Changing a minibinder against an Ixodes ricinus protein, one variant at a time

The target is the tick protein annotated as Putative regulation of interferon-beta production.

Target sequence: MSGGTTYCVSGFGKGLDMRPMNFKDTVQKIRVCSLCNVIPNTVVLLPCSHSLCELCFDKCLEDGERCLLDQERLGQECVEKLTLSEEKLATWQVACWNTPYGCTFSGSSISLLDHFEKHCTFHTVCCSRCDNYVLRSDVVGHLKSGCTALLTEDGPGTSY

Starting binder, the first reference: SKEFKEYLKKNPDIPEKELRKIFAKILKKAGMSKDFKITKDGVEFTKKMEQEFLLILGVAEGYEFERFKIKKSQ

Computed backbone of the complex, before any changes:
Amino acid sequence: MSGGTTYCVSGFGKGLDMRPMNFKDTVQKIRVCSLCNVIPNTVVLLPCSHSLCELCFDKCLEDGERCLLDQERLGQECVEKLTLSEEKLATWQVACWNTPYGCTFSGSSISLLDHFEKHCTFHTVCCSRCDNYVLRSDVVGHLKSGCTALLTEDGPGTSY
Amino acid sequence: SKEFKEYLKKNPDIPEKELRKIFAKILKKAGMSKDFKITKDGVEFTKKMEQEFLLILGVAEGYEFERFKIKKSQ
């Protein structure tokens, strides 16, 4: 995906865990669990050079002490655990979850929730009359205009 | 590796393929040409040097690392 990538994060708390974060910058593979594709707060770098989140690493240990990606043994060696500092978490640049609806917020991962919950004006609701999503801020104007849904018809002007 | 770490600080958004080429050039200058080879798909490192490369990238990405010893199962 050019221009950004989406990953869920884990182990950060702050209301961010397991939400799909839309990263503005390239996400280096060392950040990402090779098994579940989550970006964890703590990454385990295996001797075979695969990186795993702690959950997937623990499951590999329980299931035979091998890396599931290449079957290399884990039981006689050390691994490197890489943990992100809270200051570095604030440097991650992400888009708002309401970007598809017009929000242009781009900022730190930490400020995303505050923006989304307190300042974003691009939250949408589904209109029960027309089944279209409308901006919550526009609901009154939408309903005052008579809320007309234009049915999409099959034809040459509807291909996408 | 000190040269590579300084390069990463100046270029935080460079693609991994290019970082691999730069690391290989540093290894060549250090007389460690046996620790990598160039293929049609990019630079391949030995397992030891792949670990070093990835640890350096992790530190540049803002991670602090700690060696962890796996407990023997009984």

Every structure and every effect described here was computed from models of the interface; none was measured in an experiment.

The first variant carried two mutations in the binder, L55A in helix 3 and E64R in strand 3. In the reference, L55 lay against the target's L45 and E80, while E64 paired backbone to backbone with the target's T83. The L55A, E64R variant — a drop; it was predicted to bind the target far worse. The reference stayed as it was. The model gave no reliable placement for either new residue, so the contacts cannot explain the result. Alanine is smaller than leucine, and a loss of nonpolar cover may have contributed.

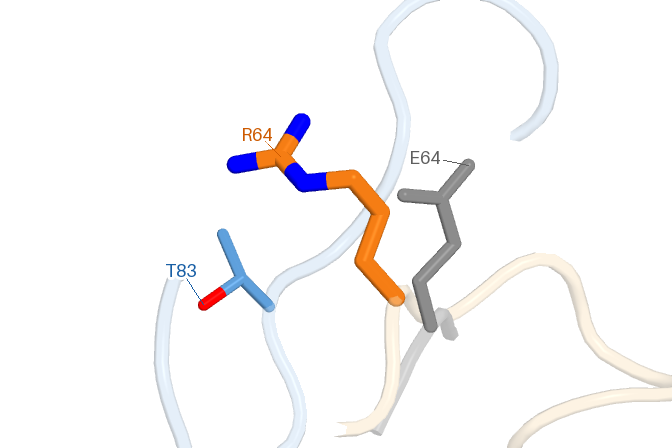
Close-up of E64R near the target's T83, with the old side chain in gray, the new one in orange and the target's residues in blue. Dashes in these pictures mark polar contacts in a single prediction; a bond that most other predictions lack is treated as absent in the text.

Next came L55V, again in helix 3, together with R67H in strand 3. The binder's R67 touched the target's C78 and formed a salt bridge with its E80. The thing to know about L55V, R67H is that it was predicted to weaken the interaction with the target, so the reference was kept. V55 still met E80 but no longer L45. H67 touched C78 and E80 and hydrogen-bonded to E80, through its backbone as well as its side chain. A likely reason is that the shorter valine covered less nonpolar surface; how much the histidine mattered is unknown.

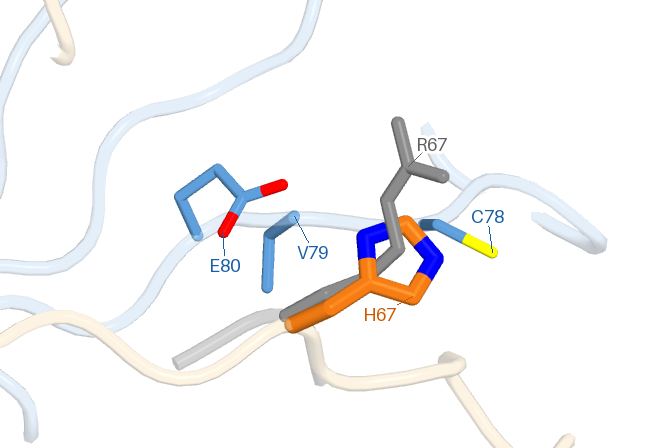
Close-up of R67H with the target's C78, V79 and E80.

The third variant joined E61I, near the end of helix 3, to F65Y in strand 3. E61 rested on the target's Q28 and formed a salt bridge with its R31; F65 covered the target's L82. If the binder is given E61I, F65Y, it will likely bind the target far worse, and neither mutation was carried forward. The modelled pose was too uncertain to assign new contacts. Isoleucine has no charge to offer R31, which may be part of the reason, but the two mutations were not separated.

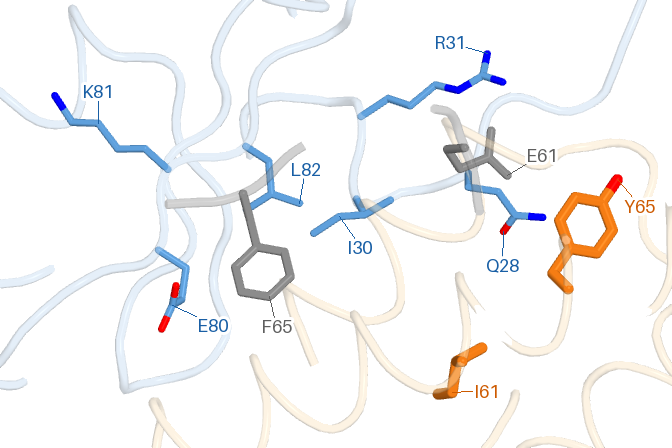
Close-up of E61I and F65Y, laid onto the earlier design's pose, with the target's Q28, I30, R31, E80, K81 and L82.

R67A and F68D then changed two neighbors in strand 3. R67 held its salt bridge with the target's E80, and F68 lay on the target's V79 and K81 while its backbone paired with V79. The R67A, F68D form of the binder was predicted to grip the target much less tightly, and the reference was unchanged. Neither new residue held a lasting contact with the target, and the binder's I70 lost F57 and L61. Alanine cannot replace arginine's charge, and aspartate is a poor nonpolar substitute for phenylalanine; either could have contributed.

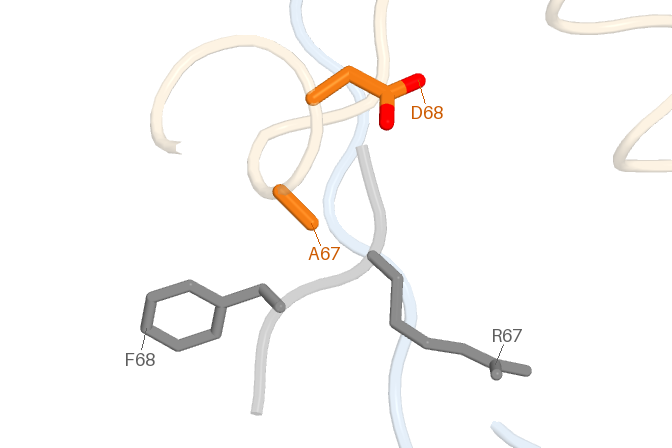
Close-up of F68D and R67A, with the old binder laid onto the new pose and no target residue close enough to be drawn.

The next pair was G62M, in the loop before strand 3, and F68E within the strand. G62 made only slight contact with the target's T83, L84, S85 and K88; F68 had the contacts with V79 and K81 already described. What is modeled in this case is G62M, F68E, and it appears to impair binding to the target severely. The reference was retained. Neither residue could be placed with confidence. Methionine is far bulkier than glycine, and glutamate puts a charge where a nonpolar ring had been; the pair does not show which mattered more.

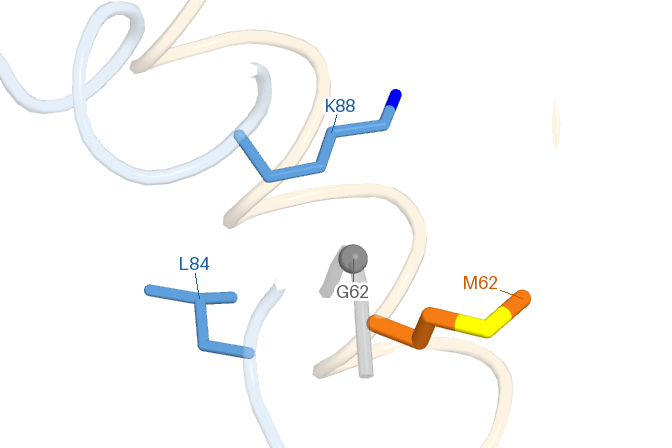
Close-up of G62M, laid onto the earlier design's pose, with the target's L84 and K88.

Y63V and S73D were tried together. Y63, at the start of strand 3, spread over the target's R31, V43, L82, T83 and L84. S73, in the tail, hydrogen-bonded to the target's E65. The Y63V, S73D variant — a drop; it was predicted to bind the target far worse, and it was set aside. No trustworthy contacts came out of the model. Valine is smaller than tyrosine and has no aromatic ring, while aspartate brings a negative charge toward E65, so both changes are plausible contributors.

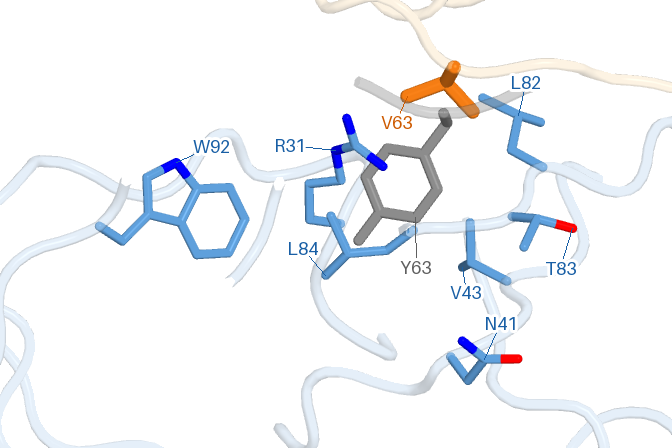
Close-up of Y63V with the target's R31, N41, V43, L82, T83, L84 and W92.

G62I returned to the loop glycine, this time with K72Y in the tail, where K72 lightly met the target's Q76. The thing to know about G62I, K72Y is that it was predicted to weaken the interaction with the target greatly. The reference again stood. The positions of I62 and Y72 were both uncertain, so the structure gives no direct explanation. Isoleucine, like methionine, is much larger than glycine, and crowding at position 62 is a possible reason, though K72Y may have contributed.

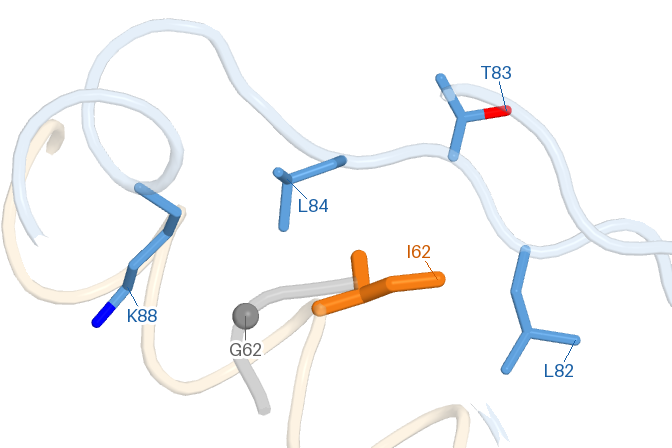
Close-up of G62I, laid onto the earlier design's pose, with the target's L82, T83, L84 and K88.

F65H was a single mutation in strand 3, at the phenylalanine that rested on the target's L82. If the binder is given F65H, it will likely bind the target better, and H65 became part of the reference. H65 still touched L82 and now also met E80, with a hydrogen bond. Elsewhere, the backbone of the binder's G62 gained a hydrogen bond to S85, while I14 lost its backbone hydrogen bond to Q28. The likely advantage is that histidine is both aromatic and polar, so it can cover leucine and also interact with glutamate.

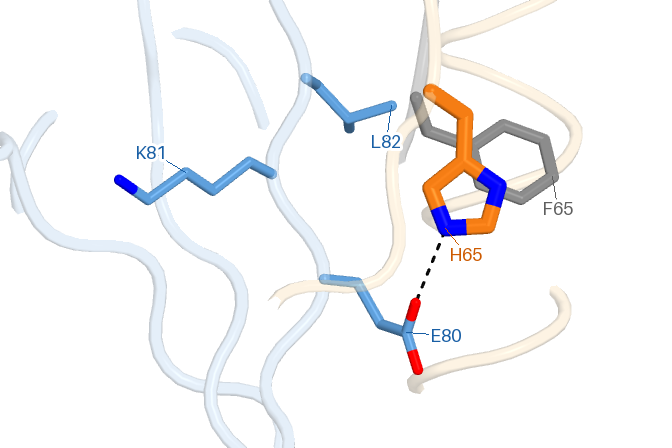
Close-up of F65H with the target's E80, K81 and L82.

F68I was next tested alone. F68 lay against the target's V79 and K81 and paired with V79 through its backbone. The F68I form of the binder was predicted to grip the target about as tightly, so the reference, with F68, was kept. I68 retained the backbone pairing and the contact with K81, but its side chain no longer met V79. Around it, the binder's K69 lost C78, and I70 exchanged F57 for G75 and C78. Isoleucine is also nonpolar, which probably explains why so little changed.

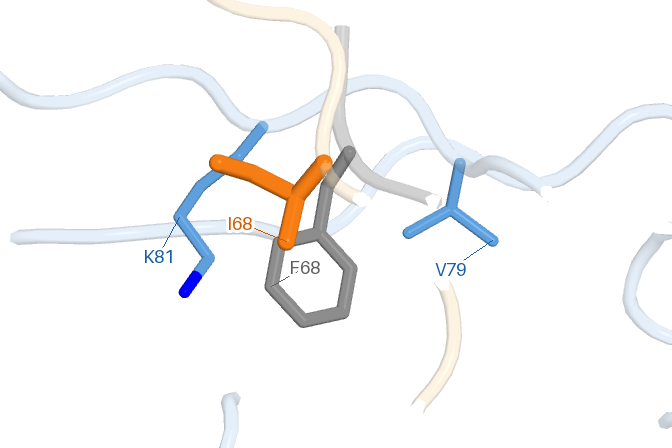
Close-up of F68I with the target's V79 and K81.

L55R and K72R came as a pair. In the current reference, L55 lay against the target's E80 and L82, and K72 against its E77. What is modeled in this case is L55R, K72R, and it appears to impair binding to the target. Both mutations were left behind. R55 kept E80 but lost L82, whereas R72 formed a salt bridge with E65. That new salt bridge evidently did not make up the difference. The likely cost was replacing nonpolar leucine with a large charged side chain beside L82.

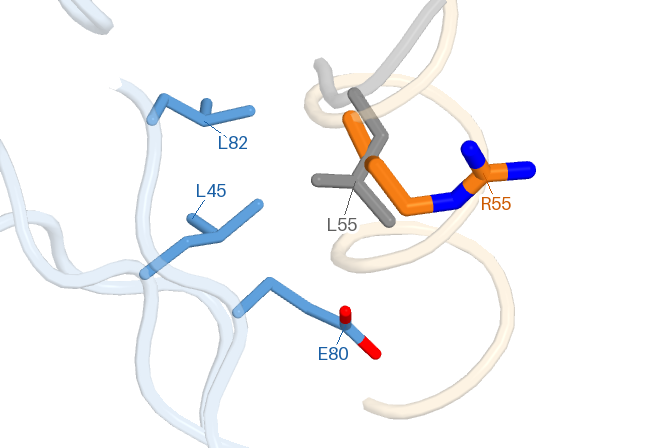
Close-up of L55R with the target's L45, E80 and L82.

K69L tested one residue in strand 3, where K69 touched the target's C78. The K69L variant — no clear gain, no clear loss; its predicted binding was about the same, and K69 stayed in the reference. L69 also met C78. Nearby, the backbone hydrogen bond from the binder's G62 to S85 disappeared, as did the contact between I70 and F57. The lysine's charge made no recorded salt bridge, so its loss would be expected to matter little.

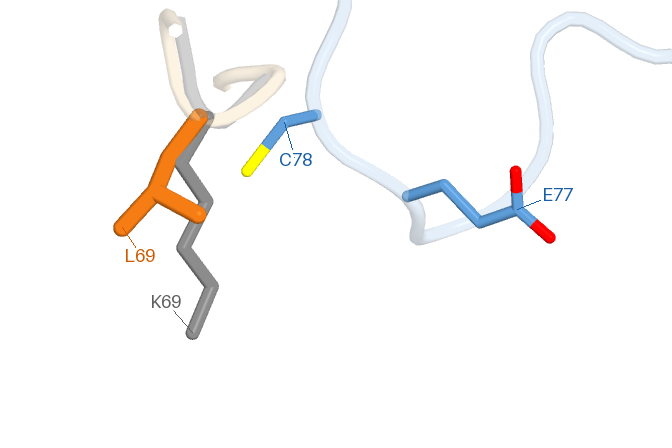
Close-up of K69L with the target's E77 and C78.

Q51A and G58A altered two places in helix 3. Q51 lay against the target's L45, and its side chain hydrogen-bonded to the backbone of L46. G58 only grazed L82. The thing to know about Q51A, G58A is that it was predicted to strengthen the interaction with the target; both mutations joined the reference. A51 now met S49, while A58 touched I30 and L82. The binder's I70 lost its contacts with E77. Alanine's added methyl group at position 58 may have helped by giving nonpolar contact, but the pair cannot show how the benefit was divided.

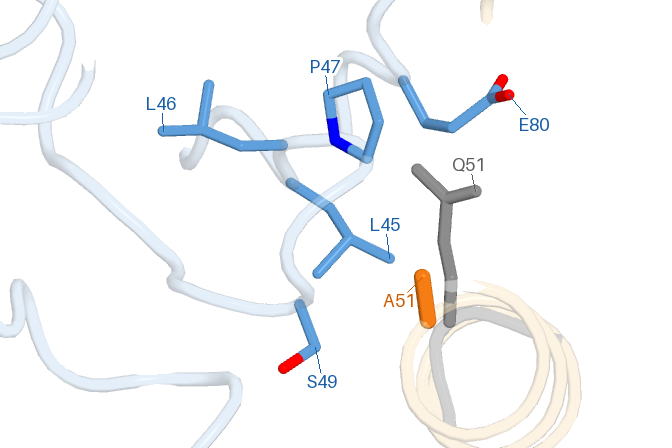
Close-up of Q51A with the target's L45, L46, P47, S49 and E80.

R67Q and S73P followed. R67 touched the target's C78 and E80 and held a salt bridge with E80; S73 made slight contact with E65. If the binder is given R67Q, S73P, it will likely bind the target worse, and neither change was kept. Q67 still reached both residues and hydrogen-bonded to E80, but P73 had no stable contact. L55 also lost L82. Glutamine is polar but uncharged, so the missing salt bridge is a reasonable explanation, with some doubt left by the proline.

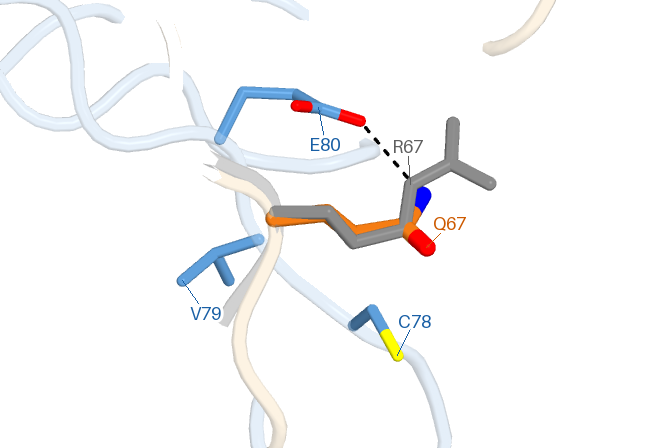
Close-up of R67Q with the target's C78, V79 and E80.

E16Q, in helix 2, was combined with E64W in strand 3. E16 sat loosely near the target's Q28 and K29, and E64 paired with T83 through its backbone. The E16Q, E64W form of the binder was predicted to grip the target much less tightly, so the reference did not change. The model could not settle the new contacts. Tryptophan is much larger than glutamate, and its bulk may have disturbed the strand, but this remains a guess because E16Q was present too.

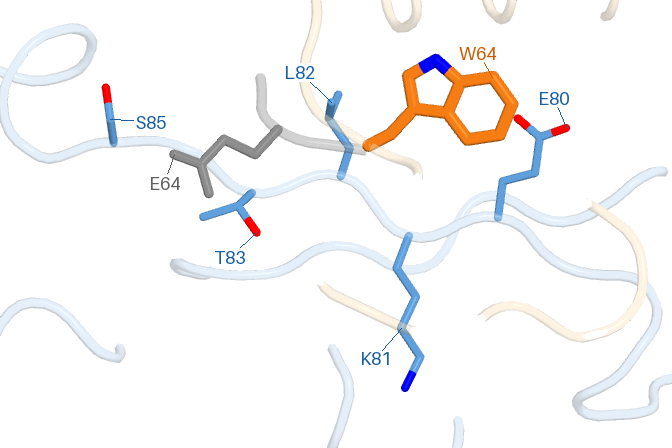
Close-up of E64W with the target's E80, K81, L82, T83 and S85.

E50R, in helix 3, was paired with E66I in strand 3. E50 formed a salt bridge with the target's K29 and touched S49; E66 paired backbone to backbone with K81. What is modeled in this case is E50R, E66I, and it appears to impair binding to the target severely. The reference was left intact. R50 hydrogen-bonded to S49 but lost the salt bridge, while I66 kept its backbone pairing. A positive arginine is poorly suited to K29, which may explain part of the loss; the effect of E66I was not isolated.

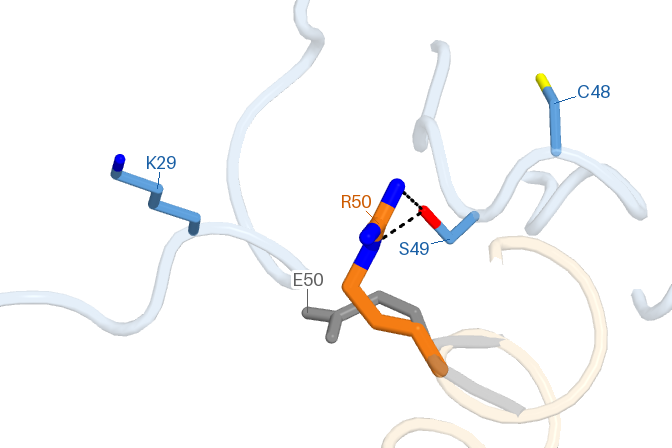
Close-up of E50R with the target's K29, C48 and S49.

E61I appeared again, now with R67K. In this reference, E61 was only loosely in contact with the target's Q28, R31 and K88, and R67 kept its salt bridge with E80. The E61I, R67K variant — a drop; it was predicted to bind the target far worse, and it was not carried forward. The new contacts were not resolved. Lysine preserves the positive charge at position 67, so charge loss there cannot be the reason. Losing the negative charge at position 61 is one possibility.

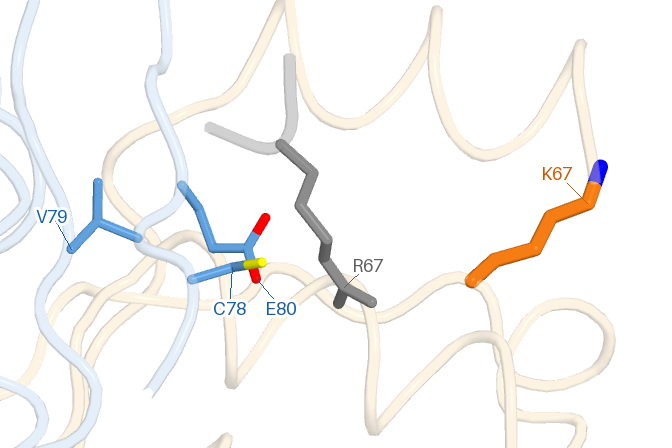
Close-up of R67K, laid onto the earlier design's pose, with the target's C78, V79 and E80.

K48E and L54Y were both in helix 3. K48 came only slightly near the target's P47, while L54 lay against K29 and L45. The thing to know about K48E, L54Y is that it was predicted to weaken the interaction with the target. The reference remained in place. E48 stayed near P47, but Y54 had only light contact with K29 and I30, and E50 lost both K29 and S49. A new salt bridge from the binder's K72 to E65 did not offset this. Tyrosine's larger, partly polar side chain probably suited the site near L45 less well than leucine.

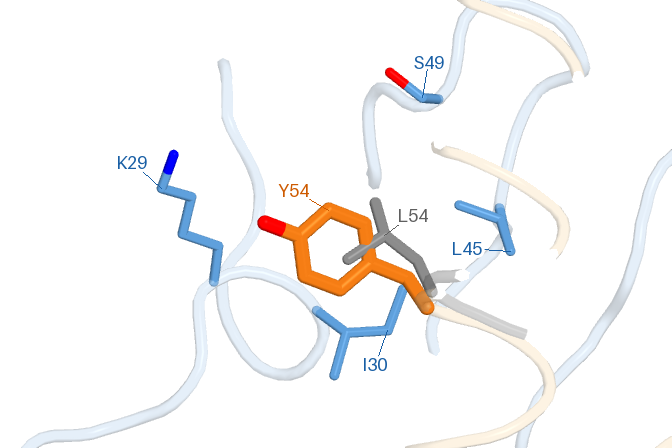
Close-up of L54Y with the target's K29, I30, L45 and S49.

K48R revisited that helix position, joined by F68I in strand 3. K48 still had slight contact with the target's P47; F68 lay on V79 and K81, with its backbone paired to V79. If the binder is given K48R, F68I, it will likely bind the target better, and both mutations entered the reference. R48 formed a salt bridge with E77, while I68 kept the backbone pairing and K81. The new salt bridge is a likely contributor. F68I alone had made little difference, but in an earlier reference, so the credit remains shared.

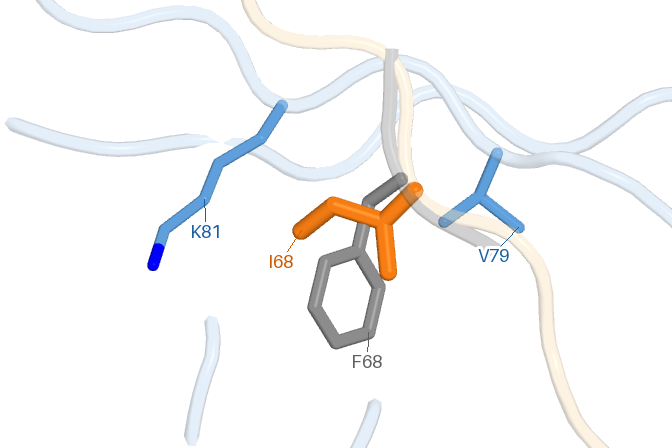
Close-up of F68I with the target's V79 and K81.

R67D changed only the strand 3 arginine, which touched the target's C78 and E80 and formed a salt bridge with E80. The R67D form of the binder was predicted to grip the target much less tightly, and R67 was kept. D67 sat close to E80 with the same negative charge. The binder's L55 also lost L82, and I70 lost its backbone pairing with Q76 and E77. Repulsion between like charges is the likely reason, and here no second mutation clouds the comparison.

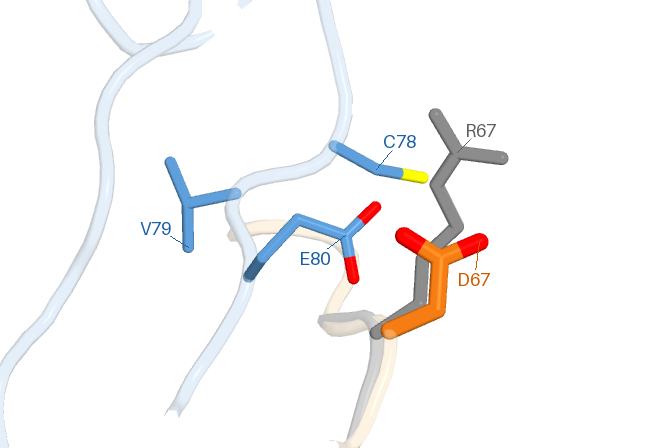
Close-up of R67D with the target's C78, V79 and E80.

The overall best was therefore the K48R, F68I variant, which also carried F65H, Q51A and G58A from earlier steps. It was predicted to bind far better than the starting design.

Final binder: SKEFKEYLKKNPDIPEKELRKIFAKILKKAGMSKDFKITKDGVEFTKRMEAEFLLILAVAEGYEHERIKIKKSQ

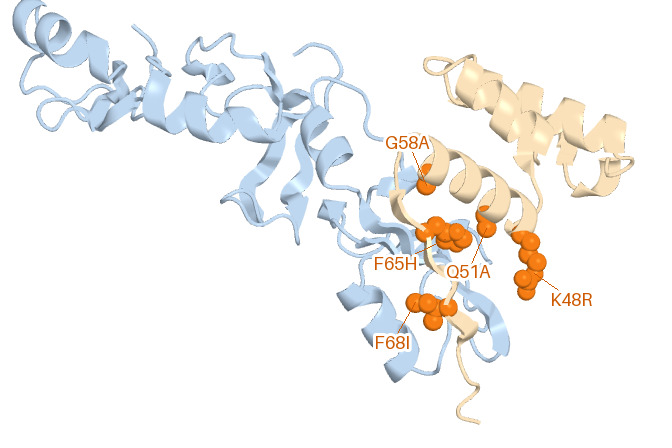
The whole final complex, with the target in pale blue, the binder in pale orange and the side chains that differ from the start as orange spheres.

What this target wants from a binder, so far as the predictions show, is a strand that pairs with its backbone and a helix that covers the neighboring nonpolar surface. In strand 3, the predictions favor arginine at 67, facing the target's E80; the clearest warning is against aspartate there. Histidine at 65 was favored on its own, combining contact with L82 and a hydrogen bond to E80. Position 68 accepted phenylalanine or isoleucine, while both acidic replacements came in much weaker pairs. Position 69 tolerated lysine or leucine.

In helix 3, the predictions favor keeping leucine at 55 and 54, where every replacement tried belonged to a weaker pair. Arginine at 48 can meet E77, and alanine suits 51 and 58, though these gains came in combinations. Glutamate at 50 and 61 offers negative charge to K29 and R31, and is best kept. So are Y63, with its broad aromatic contact, and the small G62. Large replacements for E64 are also best avoided, although partner mutations leave the cause uncertain. In the tail, changes at 72 and 73 never appeared alone, so the safest course is to keep K72 and S73.